Target, an integron gene cassette protein from bacteria: MNLIACEEIDWHDCVIRSVLISPVNDQVELLVDYPVNWDENQWAPRVLKFLDAHGYKEYEGPFAGTPTILAATSSTQQNGWKLIRLDTNAGFREVFCKGISLELPATG
Starting binder, a nanobody (a single antibody domain): EVQLVESGGGLVQTGDSLRLSCAASGSTFYNLYIAWFRQAPGKQRELVARVTTFGFTFYADFAKVRFTISRDTAKQTVYLQMSSLRPEDTAVYYCAVREARRSYWGQGTQVTVSS

Structure prediction before any mutation:
């Protein structure tokens, strides 16, 4: 599992397809449409996985369409925890975590 | 549709600095998501730097110390300040913007760094 810096992730225009919260593993997973090739305008499913994740919250109102990420920021808290804020077309979402990974979706 | 025009390329010596500009027009989207890419002869196009709609930047490893991306939103212009240039930085430099999940590209500007 390779951790990735928040600023390295290409968040803009990623559509959030689903959210999986796994308390057993302290993980939050976002299944997103991710930009895999700028030259060919290609998008593919990826999982943005927040590790040691707590306090996932959505501050979004009703919206016709799909939630789309516009930007993300990371701010380091005491003891090295990070607050990740995702600004979306419908509002924003937040999560505290120790790391982020970008993974292929599990095969079904 | 967004139109992009790069400028500021040229022939320079190793160790020189160069500032590239990318002017964007055609879209009323004020929160442009903009990146610089480069393509050396015989290589695939690679990311140099990008700046988010909120002004946060990301740099490829080769660029982190020597290059700075910035933008002037009032002028819809993005800059790439390149310092301590090396022959391996020789490439066509492209700016790109992503709007509504579609990439728009400029024609590119040539940077050539001689020994």
């Amino acid at each position: 599992m390779n951790l990735i810096a928040c600023e390295e992730i290409d968040w803009h225009d990623c559509v959030i397809r689903s959210v999986l919260i796994s308390p057993v593993n302290d993980q939050v997973e976002l299944l997103v449409d991710y930009p895999v090739n700028w030259d060919e305008n290609q998008w593919a499913p990826r999982v943005l996985k927040f590790l040691d994740a707590h306090g996932y919250k959505e501050y979004e109102g009703p919206f016709a369409g799909t939630p789309t990420i516009l930007a993300a920021t990371s701010s380091t808290q005491q003891n090295g925890w990070k607050l990740i804020r995702l600004d979306t077309n419908a509002g924003f979402r937040e999560v505290f975590c120790k790391g982020i990974s970008l993974e292929l979706p599990a095969t079904g | 549709e967004v139109q992009l025009v790069e400028s500021g390329g040229g022939l320079v010596q190793t160790g020189d600095s160069l500032r590239l500009s990318c002017a964007a027009s055609g879209s009323t989207f004020y929160n442009l998501y903009i990146a610089w890419f480069r393509q050396a002869p015989g290589k695939q196009r690679e990311l140099v730097a990008r700046v988010t709609t909120f002004g946060f930047t990301f740099y490829a490893d080769f660029a982190k110390v020597r290059f700075t991306i910035s933008r002037d939103t009032a002028k819809q212009t993005v800059y790439l300040q390149m310092s301590s240039l090396r022959p391996e930085d020789t490439a066509v430099y492209y700016c790109a913007v992503r709007e509504a999940r579609r990439s728009y590209w400029g024609q590119g500007t040539q940077v050539t760094v001689s020994s």

Every structure and every verdict on binding here is computed; nothing was measured in a laboratory. Binder residues are numbered straight along the chain shown, not by an antibody scheme.

The site on the target mixes acid with aromatic surface. A loop carries D10, W11 and H12 and runs into a strand with D13 and V15. Beside it lie D33 and P35, the loop residues W38 and D39, and then N41 and W43. At one edge sit a helix end with C6, E7 and E8 and a small nonpolar strand, L70 to A72.

The starting binder meets this surface with all three of its variable loops, the CDRs. In CDR1, Y33 hydrogen-bonds to the target's D10 and A35 rests on W38. In CDR2, R50 reaches the backbone of E7, E8 and I9, while F54, F56 and F58 lie over the edge. In CDR3, R98 forms a salt bridge with D10 and R101 forms one with D33. From the framework, R45 pairs with D39.

Each round tries one edit or several together on the template, the best design so far. An edit is carried forward only if the new design is ranked above the template. Before reading each outcome, try to guess it from what the old residue was doing.

The first round is R98Y, in CDR3. R98 pairs with the target's D10, hydrogen-bonds to the backbone of H12 and lies against P35, W38 and W43. With R98Y in place, the binder is predicted to underperform the template, which stays as it was. The model gives no trustworthy placement for Y98, so its contacts can't be read. A likely reason is charge: tyrosine is aromatic enough for the tryptophans but has no positive charge to offer D10.

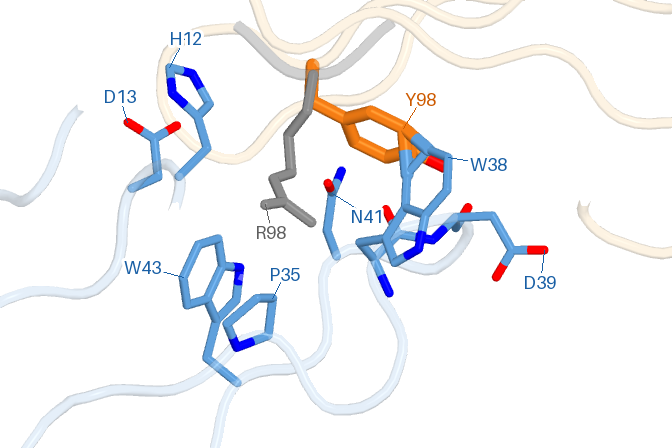
R98Y in close-up, with the old side chain in gray, the new one in orange and the target's residues, among them D10, H12, P35, W38 and W43, in blue. The close-ups each come from a single predicted structure, whose polar contacts are dashed; a bond that most other predictions lack is treated as absent in the text.

The next round is Y33E+F58R. Y33, in CDR1, hydrogen-bonds to D10 and packs against D10, H12 and W38; F58, in CDR2, covers E7 and E8. What Y33E+F58R does to binding, by prediction, is weaken it, and the template is kept. Neither new side chain is placed with confidence. Glutamate at 33 would bring a negative charge towards D10, which probably hurts, though the round can't separate the two edits.

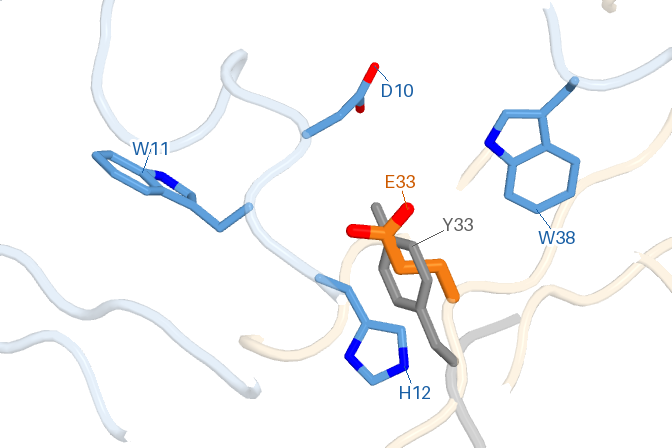
Y33E in close-up, with the target's D10, W11, H12 and W38.

A35M+R98L follows. A35 is a small CDR1 residue resting on W38, and R98 has the contacts described above. If A35M+R98L were made, binding to the target would probably be compromised, so neither edit is carried forward. The modelled interface is too uncertain to show where M35 and L98 settle. Leucine, like tyrosine before it, can't pair with D10, which is a plausible cause; the share owed to A35M stays unknown.

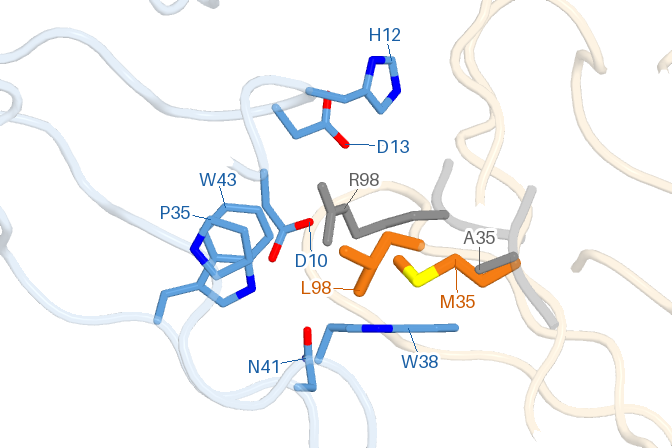
R98L+A35M in close-up, with target residues including D10, H12, P35, W38 and W43.

Now comes F58R+R98K+R101S. F58 and R98 are familiar. R101, in CDR3, makes a salt bridge with D33, hydrogen-bonds through its own backbone to D13 and W43, and packs on D13, D33 and W43, with the target's like-charged R17 nearby. The predicted consequence of F58R+R98K+R101S is weakened binding, and the template stands. No new contact can be trusted. Lysine keeps the charge at 98, but serine gives up the one at 101, which may leave D33 without a partner.

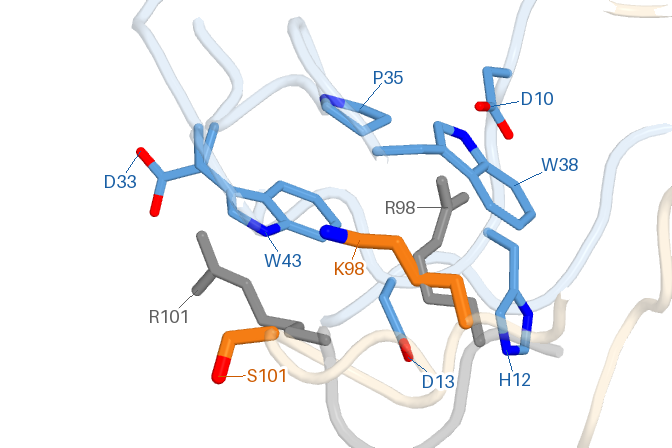
R101S+R98K, the variant laid onto the earlier design's pose, with target residues including D10, D13, D33, W38 and W43.

A100S is a gentle edit in CDR3, where A100 only grazes the target's D13. If A100S is tested, it should come out level with the template, which is therefore retained. S100 grazes D13 just as alanine did, and elsewhere F54 loses its packing on D87. The two side chains are close in size, so a small effect is unsurprising.

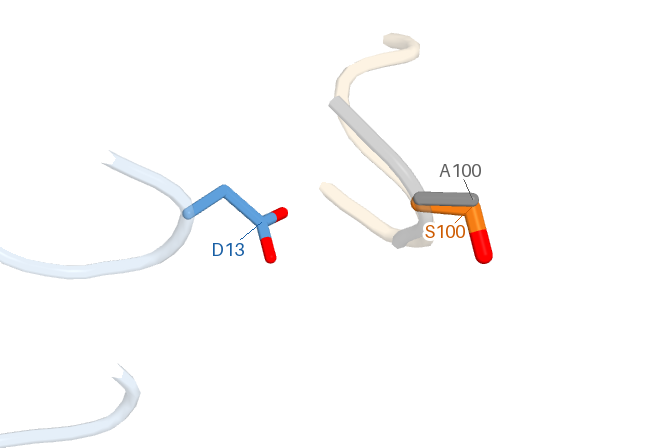
A100S in close-up, beside the target's D13.

Y33S+F56L+V97W touches two loops. Y33 holds D10, H12 and W38; F56, in CDR2, packs on T73; V97, in CDR3, makes only light contact with W38. The triple variant looks, in the models, like a worse binder than the template, and it is dropped. None of the three new residues has a dependable position. Serine is probably too small to cover what tyrosine covered, but the blame can't be divided among the edits.

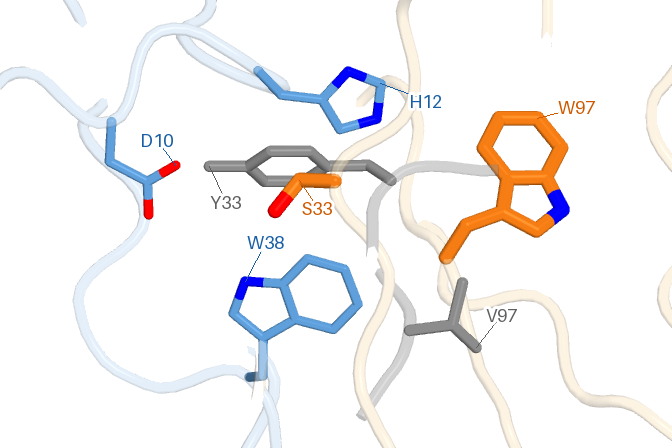
Y33S+V97W in close-up, with the target's D10, H12 and W38.

Next is R50H+F58Q+R101Q. R50 hydrogen-bonds to the backbone of E7, E8 and I9 and packs on D10; F58 covers E7 and E8; R101 pairs with D33. With these edits in place, the binder is expected to underperform the template, which carries on unchanged. The new contacts are unresolved. Glutamine is polar but uncharged, so the salt bridge to D33 can't form, a likely part of the loss.

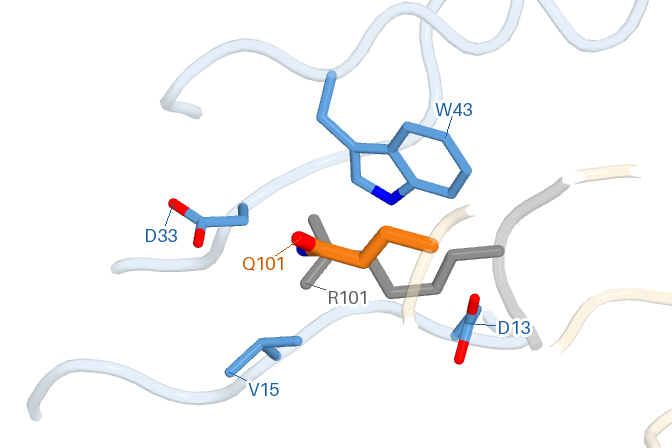
R101Q in close-up, with the target's D13, V15, D33 and W43.

F56G stands alone. F56 packs on T73, at the edge of the site, and glycine takes the whole side chain away. What F56G does to binding is, by prediction, strengthen it, so G56 joins the template. The new residue has no steady contact with the target. The contacts don't explain the gain; at most, they suggest that the phenylalanine was contributing little here.

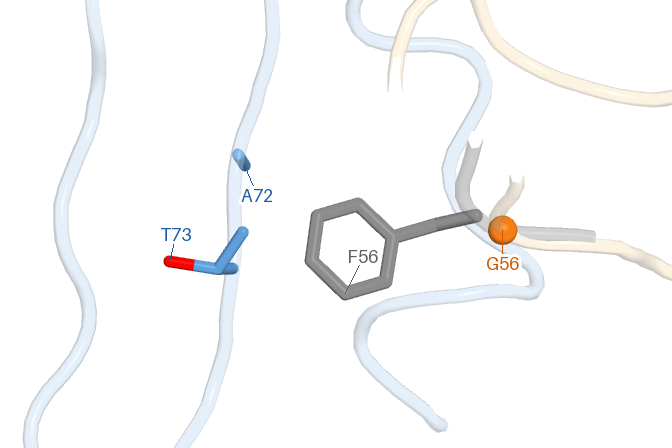
F56G in close-up, near the target's A72 and T73.

F54L+S103L works on the new template. F54, in CDR2, now packs on A71 alone, and S103, in CDR3, hydrogen-bonds to the backbone of W38. If F54L+S103L were made, predicted binding would probably be untouched, and the template is not replaced. Yet the pose shifts. L54 settles among C6, E7, W11 and A72, and L103 packs on W38 and N41. R50 gains a salt bridge with D10 but loses its bonds to the backbone of E7 and E8, while R45 loses its salt bridge with D39. Gains and losses may roughly cancel.

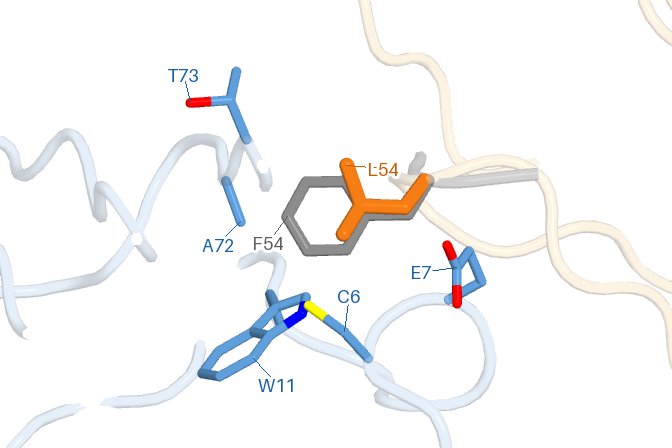
F54L, the old binder laid onto the new pose, with the target's C6, E7, W11, A72 and T73.

R101Y+S103L comes next. R101 still pairs with D33 and bonds through its backbone to D13 and W43; S103 holds the backbone of W38. The predicted consequence of R101Y+S103L is much weaker binding, and the template remains. The model doesn't settle on a pose. Tyrosine could still stack on an aromatic neighbor, but it can't neutralize D33, which is the likelier problem.

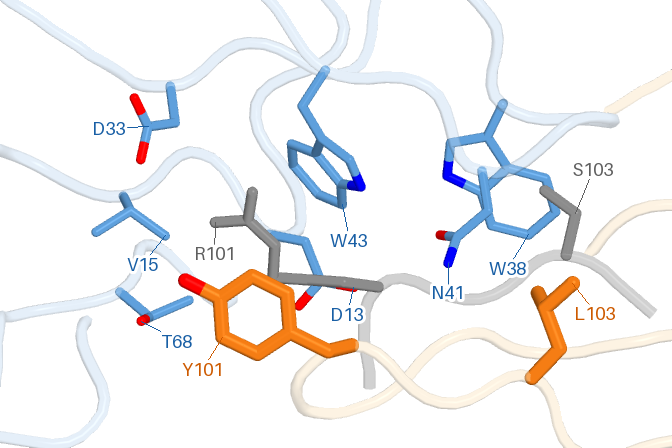
R101Y+S103L in close-up, with target residues including D13, D33, W38, N41 and W43.

F54L+R102E pairs the CDR2 edit already seen with a change in CDR3. F54 packs on A71, and R102 only brushes N41. If F54L+R102E is tested, it should come out far behind the template, so both edits are left out. Neither new side chain is placed reliably. R102E swaps a positive charge for a negative one near a surface rich in aspartate, which may be the trouble, though R102 had little contact to lose.

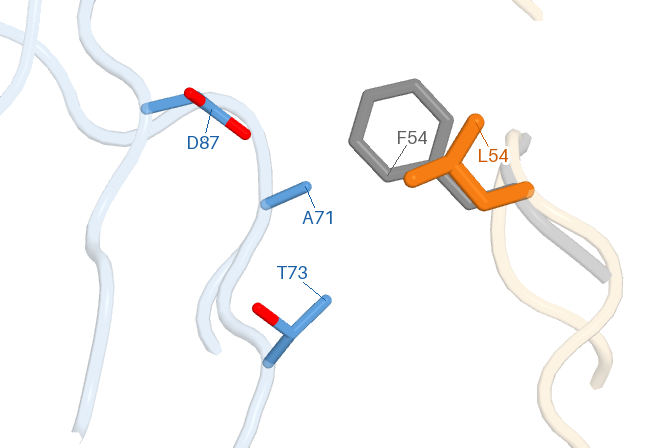
F54L, the variant laid onto the earlier design's pose, with the target's A71, T73 and D87.

Y33L+R98L+R101F replaces three contact residues with nonpolar ones. Y33 hydrogen-bonds to D10, R98 pairs with D10, and R101 pairs with D33. The variant looks, by prediction, like a far worse binder than the template, which is kept. No reliable contacts emerge. Two positive charges facing target acids are gone at once, probably a heavy cost, even though leucine and phenylalanine could suit the tryptophans.

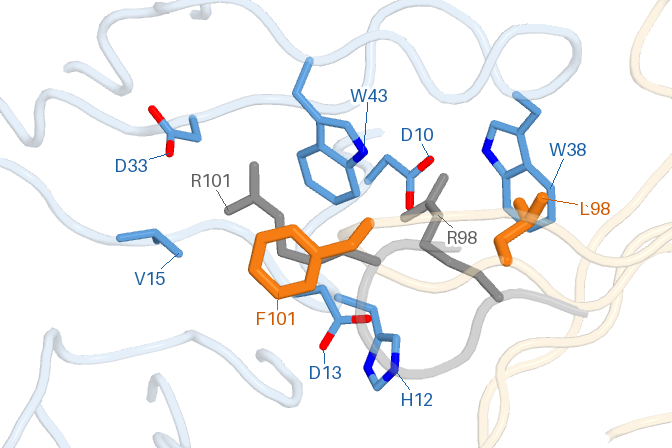
R101F+R98L, the variant laid onto the earlier design's pose, with target residues including D10, D13, D33, W38 and W43.

A100R+S103M stays within CDR3. A100 now hydrogen-bonds through its backbone to D13, and S103 bonds to the backbone of W38. With A100R+S103M in place, the binder is predicted to fall far short of the template, and nothing is carried forward. The positions of R100 and M103 are uncertain. The contacts don't explain the size of the drop, since an arginine near D13 has a suitable charge.

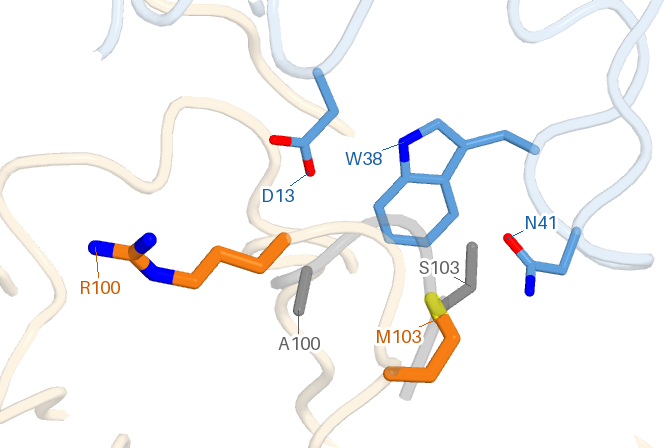
S103M+A100R in close-up, with the target's D13, W38 and N41.

F54K+A96N+R101K spans CDR2 and CDR3. F54 packs on A71, A96 on W38, and R101 pairs with D33. What the three edits do to binding, by prediction, is weaken it badly, so the template holds. The new contacts remain unclear. Lysine at 101 keeps its positive charge, so charge alone can't account for the result there; polar or charged groups beside A71 and W38 may contribute.

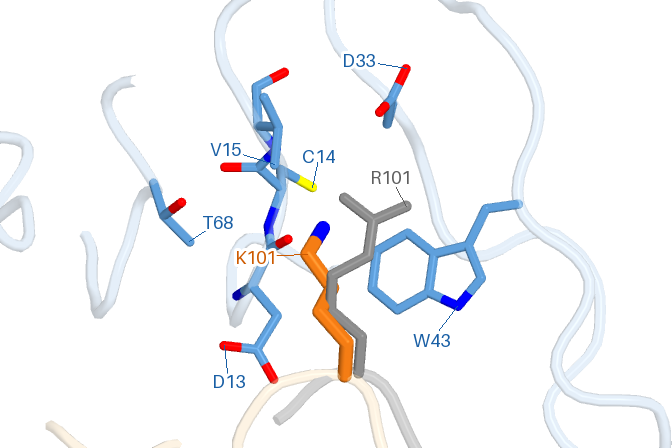
R101K, the variant laid onto the earlier design's pose, with target residues including D13, V15, D33 and W43.

Y33P+I34A+F54L changes CDR1 and CDR2 together. Y33 has its hydrogen bond to D10 and its packing on H12 and W38, I34 has no steady contact, and F54 packs on A71. If Y33P+I34A+F54L were made, binding would probably be improved, and all three edits enter the template. The pose shifts again: P33 keeps H12 and W38, A34 lightly meets W38, and L54 packs on C6, E7, W11 and A72. F29 gains H12 and L70, and F37 gains D39, while R50 loses the backbone of E7 and E8 and its packing on D10. The broader nonpolar contact of L54 may help, but the round doesn't isolate it.

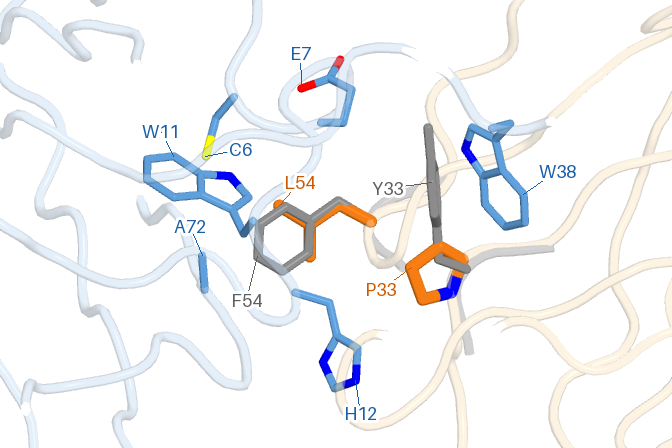
F54L+Y33P, the old binder laid onto the new pose, with the target's C6, E7, W11, H12, W38 and A72.

R101A is a clean test of one position. R101 pairs with D33, packs on D13 and W43, bonds through its backbone to D13 and N41, and reaches the backbone of D13 with its side chain. The predicted consequence of R101A is far weaker binding, and arginine stays in the template. The variant's pose can't be trusted in detail. Alanine is short and uncharged, so it probably leaves D33 unanswered.

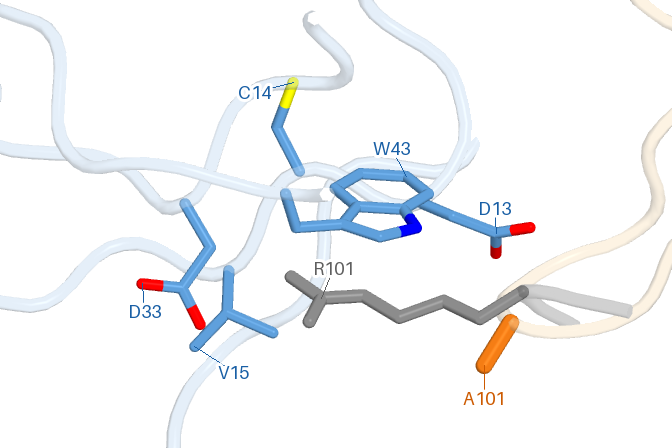
R101A, the variant laid onto the earlier design's pose, with target residues including D13, V15, D33 and W43.

P33K+G55Y+A96V follows. P33 packs on H12 and W38, G55 skims E7, and A96 lightly touches W38. If P33K+G55Y+A96V is tested, it should come out far behind the template, which is left alone. The replacements have no secure placement. Lysine's charge should suit D10, so the contacts don't say which edit does the damage.

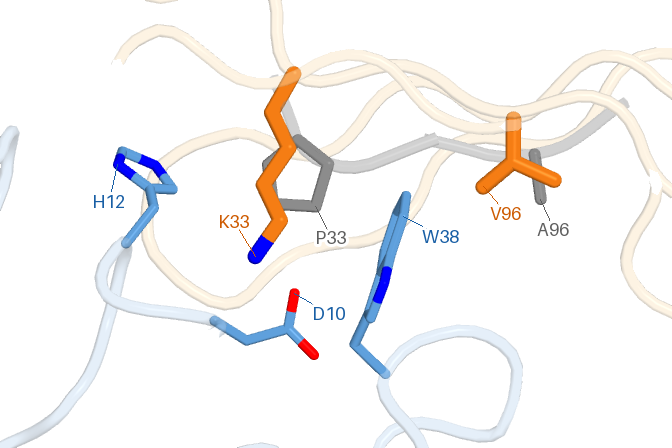
P33K+A96V in close-up, with the target's D10, H12 and W38.

T53S+E99D+S103L makes one modest edit in CDR2 and two in CDR3. T53 grazes H12, E99 grazes H12 and D13, and S103 makes light contact with W38 and N41. The variant looks, in the models, like a better binder than the template, and all three edits are adopted. S53 lightly touches W11 and H12, D99 hydrogen-bonds to H12 despite the like charge of D13 nearby, and L103 packs on W38 and N41. R98 also gains P35, while F29 loses L70, R45 loses its salt bridge with D39, and R101 loses its packing on D13. Leucine's nonpolar surface against W38 is a plausible benefit, not an isolated one.

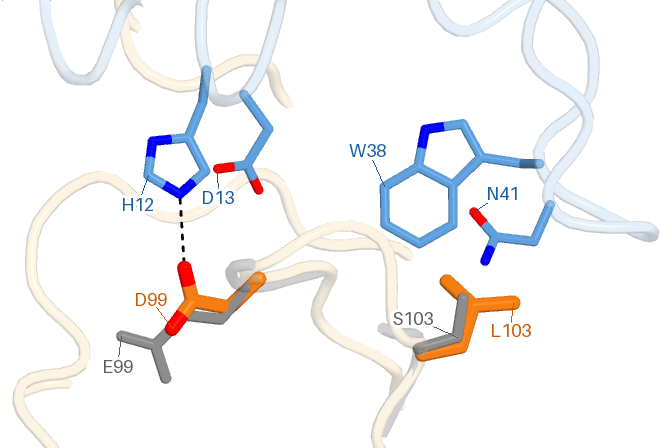
S103L+E99D in close-up, with the target's H12, D13, W38 and N41.

F29S+A100R joins CDR1 and CDR3. F29 now has no steady contact, and A100 hydrogen-bonds through its backbone to D13. With F29S+A100R in place, the binder is predicted to outperform the template, and both edits are taken up. S29 still makes no steady contact, and R100 keeps the backbone bond to D13. Elsewhere, Y30 gains L70 and A71, and R98 regains its salt bridge with D10. Added positive charge near the target's acids may help, though the edits aren't separated.

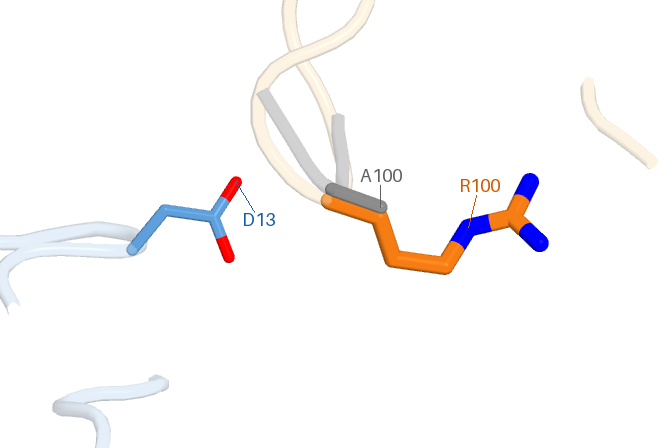
A100R in close-up, beside the target's D13.

This is the best design of the run, predicted to bind far better than the starting one: EVQLVESGGGLVQTGDSLRLSCAASGSTSYNLPAAWFRQAPGKQRELVARVTSLGGTFYADFAKVRFTISRDTAKQTVYLQMSSLRPEDTAVYYCAVRDRRRLYWGQGTQVTVSS

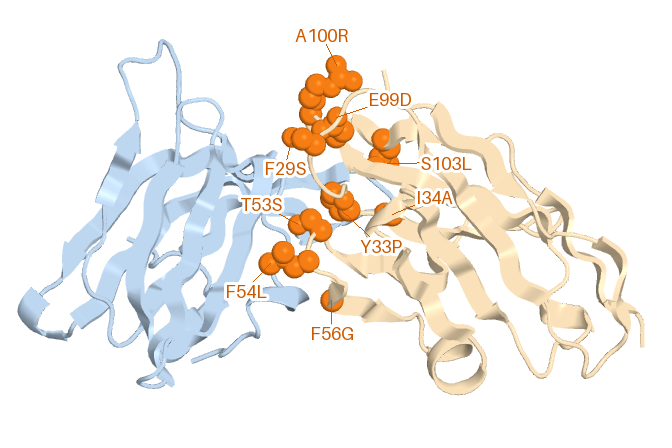
The whole final complex, with the target in pale blue, the binder in pale orange and the side chains that differ from the start as orange spheres.

What the predictions favor on this target is positive charge facing its acids, with compact nonpolar side chains around them. Position 101 carries the clearest lesson. It wants arginine, which pairs with the target's D33; alanine alone is predicted to be far worse, and every other replacement sits in a losing group. Position 98 also favors arginine, for D10 and the surface around W38. Tyrosine alone loses there, while leucine and lysine lose only in company, so the case against lysine is weaker.

Around the target's W38, small or nonpolar residues serve well: P33, A35 and L103 all pack there in the final design. Leucine at 103 is neutral in one pairing, part of a large loss in another and part of a gain in a third, so its value seems to depend on its companions. The same holds for leucine at 54, which reaches C6, E7, W11 and A72. Arginine at 100 likewise appears in both a losing and a winning pair.

At the edge, position 56 favors glycine over phenylalanine, the one gain here that belongs to a single edit. F58 is best left alone, since arginine and glutamine appear there only in losing groups. What to avoid, above all, is losing the arginines that face D10 and D33. Acidic residues near the target's aspartates deserve caution too, but D99, which bonds to H12, shows that this is no absolute rule.